Mutations in a nanobody directed at a bacterial Pvc16 N-terminal domain-containing protein

The surface covered by the nanobody on its target, a bacterial Pvc16 N-terminal domain-containing protein, comprised a helix near the N terminus, the loop and strand that follow it, and a loop region from later in the chain. It mixed small and nonpolar residues with basic and acidic ones. All structures and binding outcomes described here were computed predictions, and none was measured.

Target sequence: MPRHQVIRDVSQTLLGVLRAEMSSQKSKAKAHLAAPTAEFLRKNAPCLVLYLYDIRPSIDVRTNENWHLEEEVTDEKGETHVVRYARPLEMGLHYLLTAAADDLADEHEILALGMKAFLDHPKLHGEELSGDSFFKHDALSVQHDTAFTLETAAAVFSGLGQAARVAIGYRTDARLFSGRELGRSKRVRERHIDVFDQLRPPPGSVSARELGVEAKPPKIVSPPRK

Starting nanobody sequence: QVQLQESGGGLVQPGGSLRLSCAASGFTSNIYVMSWVRQAPGEGREWVSGITPAFGLIDYADSVKGRFTIARDNVKNTLYLLMDSLKSDDTAVYYCAKSPYFGDDNFEEDIDSWGQGTQVTVSS

Residues were numbered sequentially along each chain, not by an antibody scheme. Each candidate was made by mutating the best design so far and was compared with it. The starting nanobody could not be placed on the target with confidence.

Tyr101His, in CDR3, scored below the starting design and was not kept. Neither version had a reliable binding geometry, so contacts could not explain the difference.

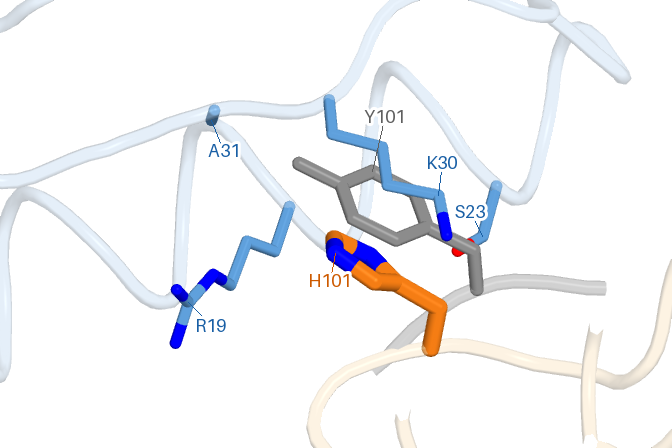
Tyr101His is shown with the old side chain in gray, the new one in orange, and target Arg19, Ser23, Lys30 and Ala31 in blue. Throughout, dashed lines are the polar contacts of just the one model drawn; the text counts only contacts that most of the models share.

Ile31Val + Ala54Arg, in CDR1 and CDR2 respectively, ranked lower. The pair shortened a nonpolar side chain and added a long, positive one, but the placement remained uncertain and neither change could be singled out.

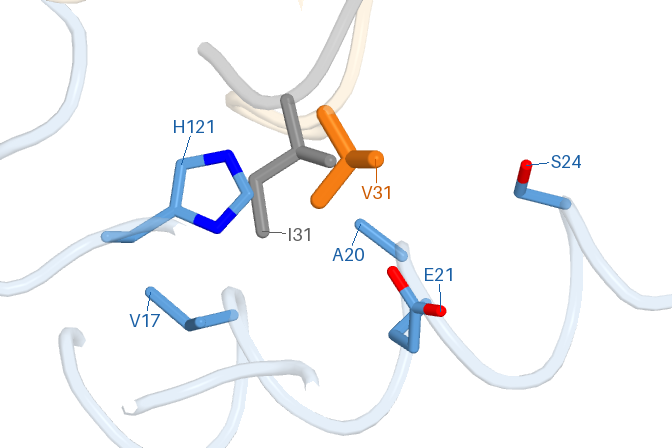
Ile31Val is shown near target Val17, Ala20, Glu21, Ser24 and His121, with the old binder laid onto the new pose.

Ala54Arg alone came out behind the starting design. Arginine was thus unfavorable here even without Val31, although no dependable model of the complex showed why.

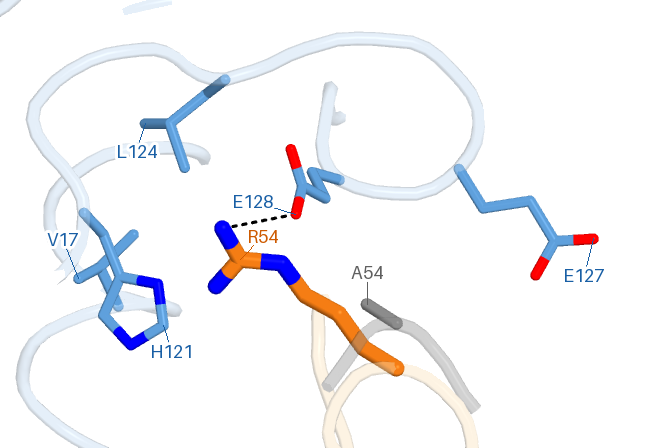
Ala54Arg is shown with target Val17, His121, Leu124, Glu127 and Glu128.

Pro53Ser, in CDR2, scored far above the starting design and was carried forward. The nanobody now adopted a credible position on the target, yet Ser53 only grazed target Glu127. Because proline restricts the backbone, its replacement may have let CDR2 take a shape that presented the neighboring residues better.

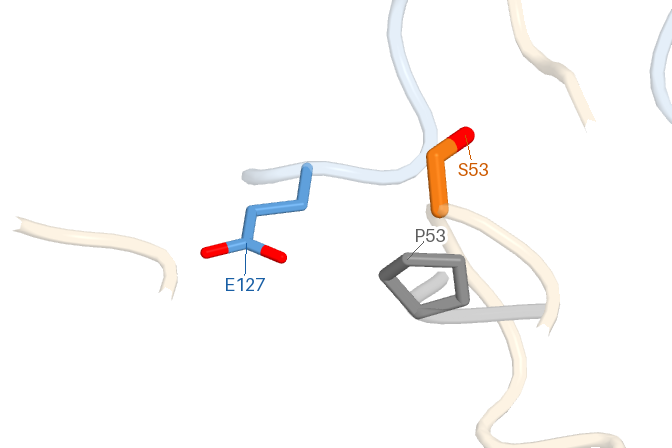
Pro53Ser is shown beside target Glu127.

Ala54Gly was predicted to be harmful in the Ser53 design. Ala54 had rested against target Glu128, whereas glycine only brushed target Glu127. The nanobody shifted, and its Asn30 lost a hydrogen bond to target Gln12. The alanine methyl group probably supplied useful packing, loop stiffness or both.

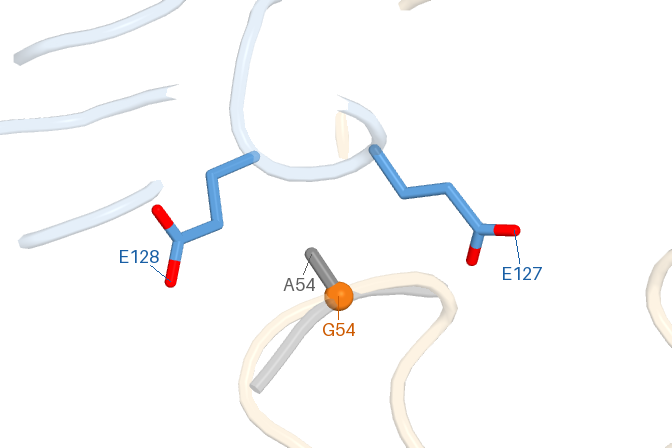
Ala54Gly is shown with target Glu127 and Glu128.

Tyr101His, now combined with Ser53, ranked far lower. Tyr101 had lain against target Arg19 and Lys30 and formed a hydrogen bond to the backbone of target Ala31. With histidine, the complex was no longer reliably modelled. The smaller ring presumably could not match both the reach and the packing surface of tyrosine.

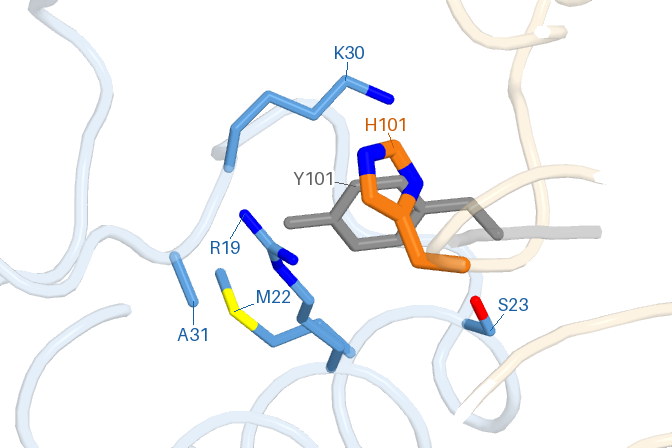
Tyr101His is overlaid on the earlier design's pose, with target Arg19, Met22, Ser23, Lys30 and Ala31.

Thr52Ile, in CDR2, came out ahead and joined Ser53 in the best design so far. Threonine had made no consistent target contact, while isoleucine packed against target Ala20, a small nonpolar spot on the helix suited to a hydrocarbon side chain. The nanobody also moved: its Asn30 left target Gln12 for Glu127, and its Ser29 left target Gly131. The gain may therefore have reflected repositioning as well as new packing.

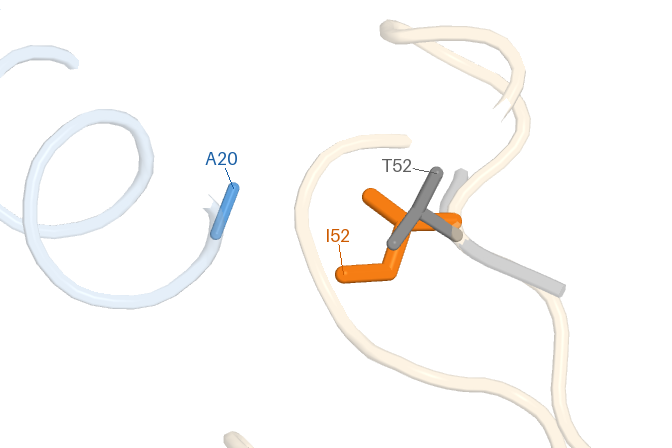
Thr52Ile is shown beside target Ala20.

Ala54Tyr + Phe55Tyr, both in CDR2, scored below the best design so far. Position 54 kept target Glu128 but lost Glu127, and position 55 kept target Ala20 and His121 but lost Val17 and Glu128. Binder Leu57 also parted from target Ala20, and binder Asn74 lost its hydrogen bond to target Glu127. Bulk at 54 or a hydroxyl in the partly nonpolar surroundings of 55 could have unseated the loop, but the two effects were not separated.

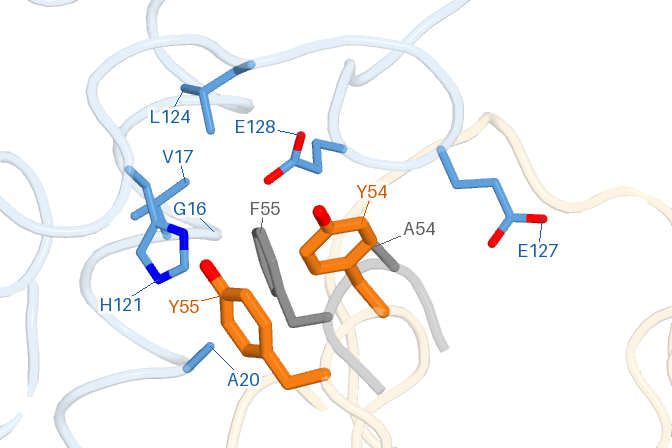
Ala54Tyr + Phe55Tyr is shown with target residues including Val17, Ala20, His121, Glu127 and Glu128.

Ile111Val, in CDR3, was predicted to be harmless, ranking about level, and was not adopted. Neither side chain consistently reached the target, which may explain the tolerance. Elsewhere, binder Ser29 and Asn30 gained hydrogen bonds to the target backbone at Leu129 and Glu127, and binder Ile31 met target Val17, without a net benefit.

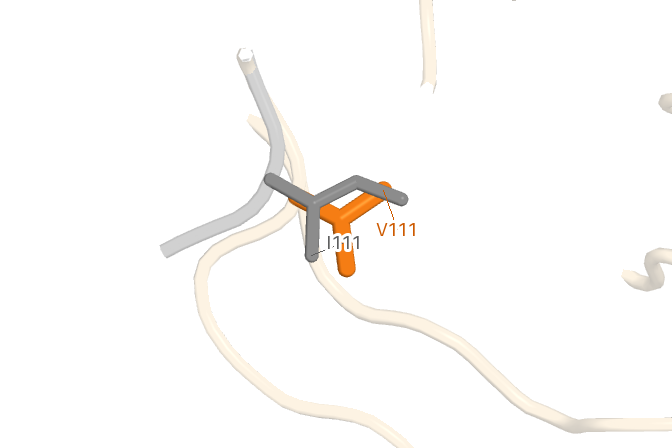
Ile111Val is shown with no target residue close enough to be drawn.

Tyr101Leu + Asp104Pro, both in CDR3, came out far behind in the prediction. Tyr101 had formed hydrogen bonds to target Arg19 and the Ala31 backbone while packing against Arg19 and Lys30, and Asp104 had made a salt bridge with that lysine. The candidate had no dependable placement. Leucine lacks the ring and hydroxyl, and proline removes the charge and constrains the backbone, so either could have contributed.

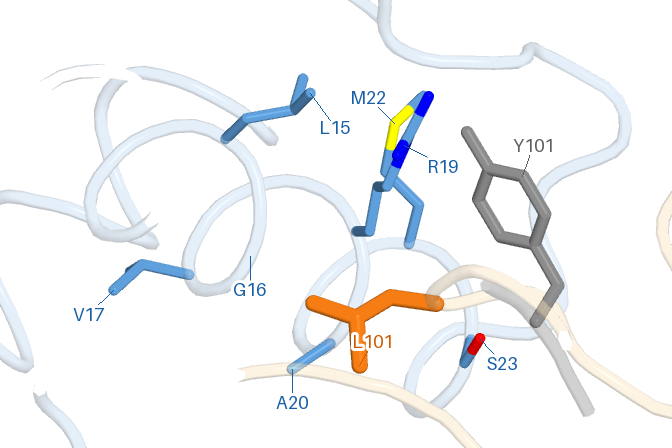
Tyr101Leu is overlaid on the earlier design's pose, with target residues including Gly16, Arg19, Ala20 and Ser23.

Ile31Leu, in CDR1, scored far below the best design so far. Isoleucine had sat against target Gly16 and Glu128, and with leucine the binding geometry became uncertain. The side chains differ only in branching, and the contacts did not explain so large an effect.

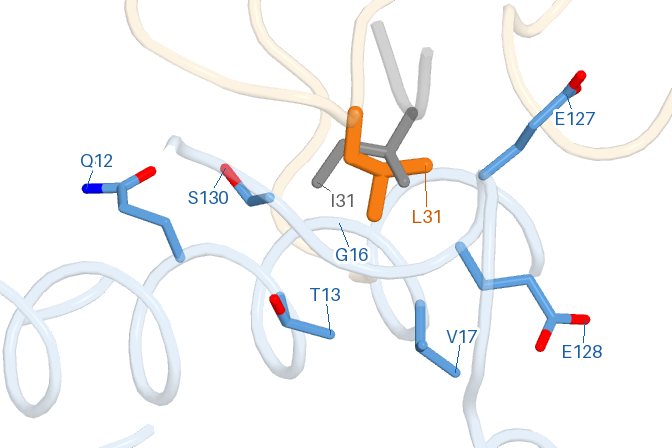
Ile31Leu is overlaid on the earlier design's pose, with target residues including Thr13, Gly16, Glu128 and Ser130.

Ala54Gly, this time with Ile52 present, ranked lower. Alanine's packing against target Glu127 and Glu128 dwindled to marginal contact, while binder Asn30 lost target Glu127 and binder Leu57 lost target Ala20. New contacts from binder Ser29 to target Gly131 and binder Phe55 to target Leu124 apparently did not compensate.

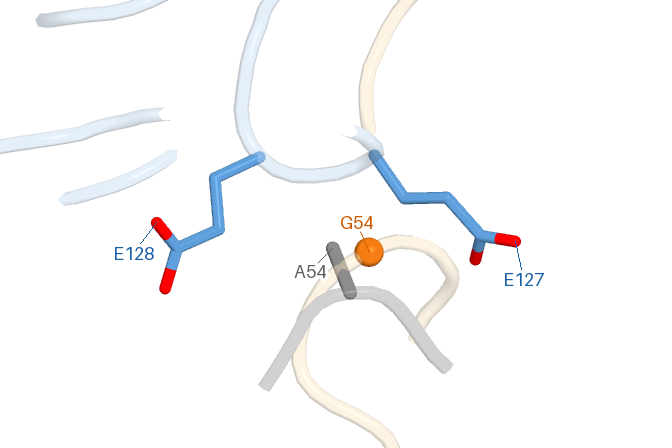
Ala54Gly is shown next to target Glu127 and Glu128.

Ile31Leu + Tyr32Asp, both in CDR1, was predicted to be helpful, and both mutations were carried forward. Leu31 packed against target Thr13, Gly16 and Ser130, where isoleucine had met Gly16 and Glu128. Tyr32 had only skimmed target Gln12, and Asp32 had no regular partner. Binder Phe55 gained target Leu124, while binder Asp104 lost its salt bridge to target Lys30. Since Leu31 alone had fared so poorly, Asp32 evidently changed how it was accommodated, perhaps through loop shape. Tyr32Asp was not tried by itself.

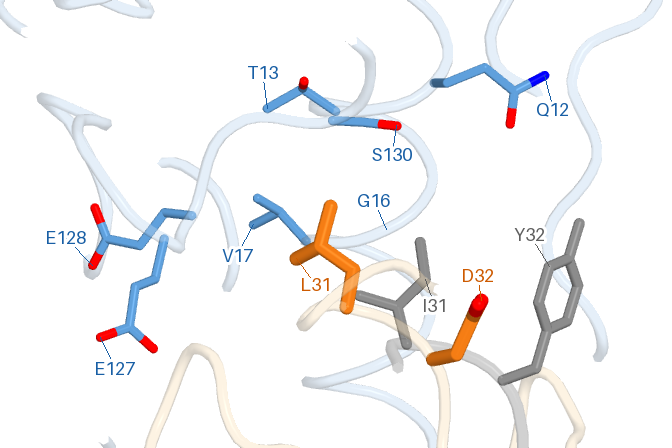
Ile31Leu + Tyr32Asp is shown with target residues including Gln12, Thr13, Gly16, Glu128 and Ser130.

Asp59Arg, in CDR2, came out behind. Aspartate had formed a salt bridge with target Lys26. Arginine instead lay along that lysine and made a hydrogen bond to the backbone of target Ser23, and the nanobody shifted. Replacing an attractive charge pair with two positive groups probably cost more than the new bond returned.

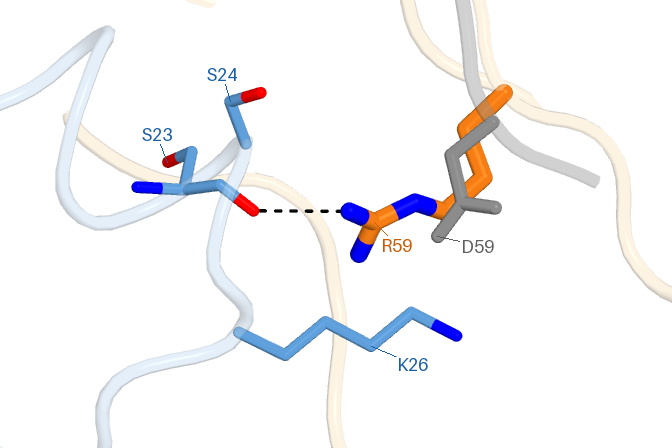
Asp59Arg is shown with target Ser23, Ser24 and Lys26.

Leu31Val was predicted to be harmful. The shorter CDR1 side chain retained target Gly16 but no longer reached Thr13 or Ser130, and binder Phe55 lost target Leu124. With Asp32 beside it, leucine's length appeared useful for spanning the target's helix and the adjacent loop.

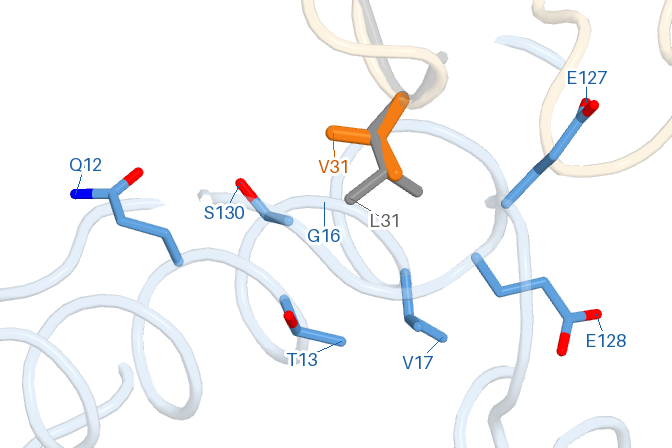
Leu31Val is shown with target residues including Thr13, Gly16 and Ser130.

Ala54Gln ranked about the same as the best design so far and was not kept. Glutamine preserved alanine's contact with target Glu128, reached Gly16 and formed hydrogen bonds to the target backbone at Thr13 and Glu128. As the nanobody moved, its Ser29 and Asn30 gained hydrogen bonds to target Ser130, and Asn30 bonded to the backbone of target Leu129 but left Glu127. The cost of taking polar groups out of water may have offset these additions.

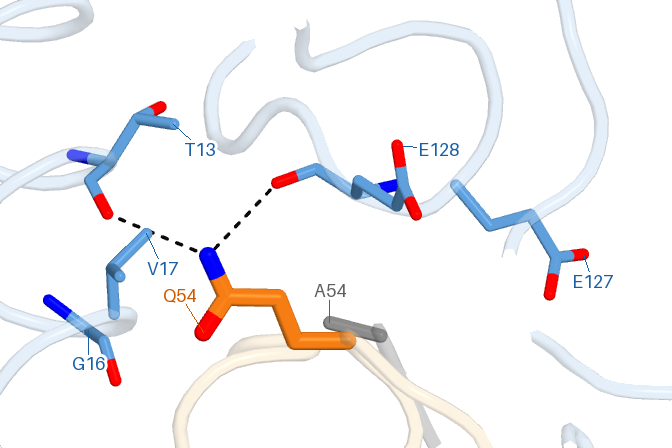
Ala54Gln is shown near target Thr13, Gly16, Val17, Glu127 and Glu128, with the old binder laid onto the new pose.

Phe102Ser, in CDR3, ranked far lower. Phenylalanine had covered target Ser23 while its backbone formed a hydrogen bond to the same residue, and the serine candidate could not be positioned reliably. Serine retains the backbone groups, so the missing aromatic ring was the likelier cause, through lost packing or lost support for the loop.

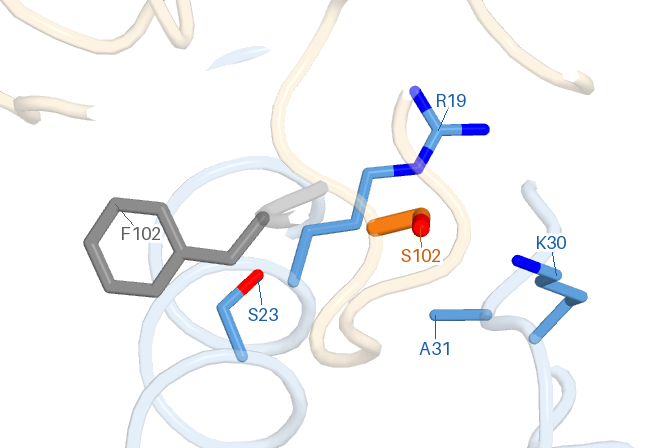
Phe102Ser is overlaid on the earlier design's pose, with target Arg19, Ser23, Lys30 and Ala31.

The best design overall carried Ile31Leu + Tyr32Asp + Thr52Ile + Pro53Ser. It scored far above the starting nanobody, and its interface was predicted with moderate confidence.

Final nanobody sequence: QVQLQESGGGLVQPGGSLRLSCAASGFTSNLDVMSWVRQAPGEGREWVSGIISAFGLIDYADSVKGRFTIARDNVKNTLYLLMDSLKSDDTAVYYCAKSPYFGDDNFEEDIDSWGQGTQVTVSS

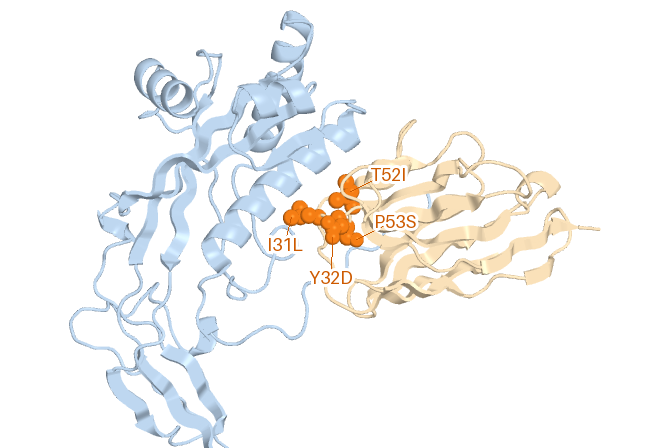
The whole final complex is shown with the target in pale blue, the binder in pale orange and the side chains that differ from the start as orange spheres.

Taken together, the predictions favored nonpolar CDR2 side chains against the target helix. Binder Ile52, Phe55 and Leu57 gathered around target Ala20, with Phe55 extending to target Val17, His121, Leu124 and Glu128. Serine was preferred to proline at binder position 53, and alanine sufficed at 54, where glutamine was tolerated. In CDR1, leucine at 31 was favored only in company with Asp32.

In CDR3, the predictions favored keeping the aromatic Tyr101 against target Arg19, Lys30 and Ala31, and Phe102 over target Ser23. An acidic residue at binder position 59 suited target Lys26. The final model also paired binder Asp110 with target Lys30 and framework Asn74 with target Glu127, although neither position was varied. The changes to avoid were smaller side chains at 101 or 102, glycine at 54, valine at 31, arginine at 59, paired tyrosines at 54 and 55, and, at least in the starting design, arginine at 54.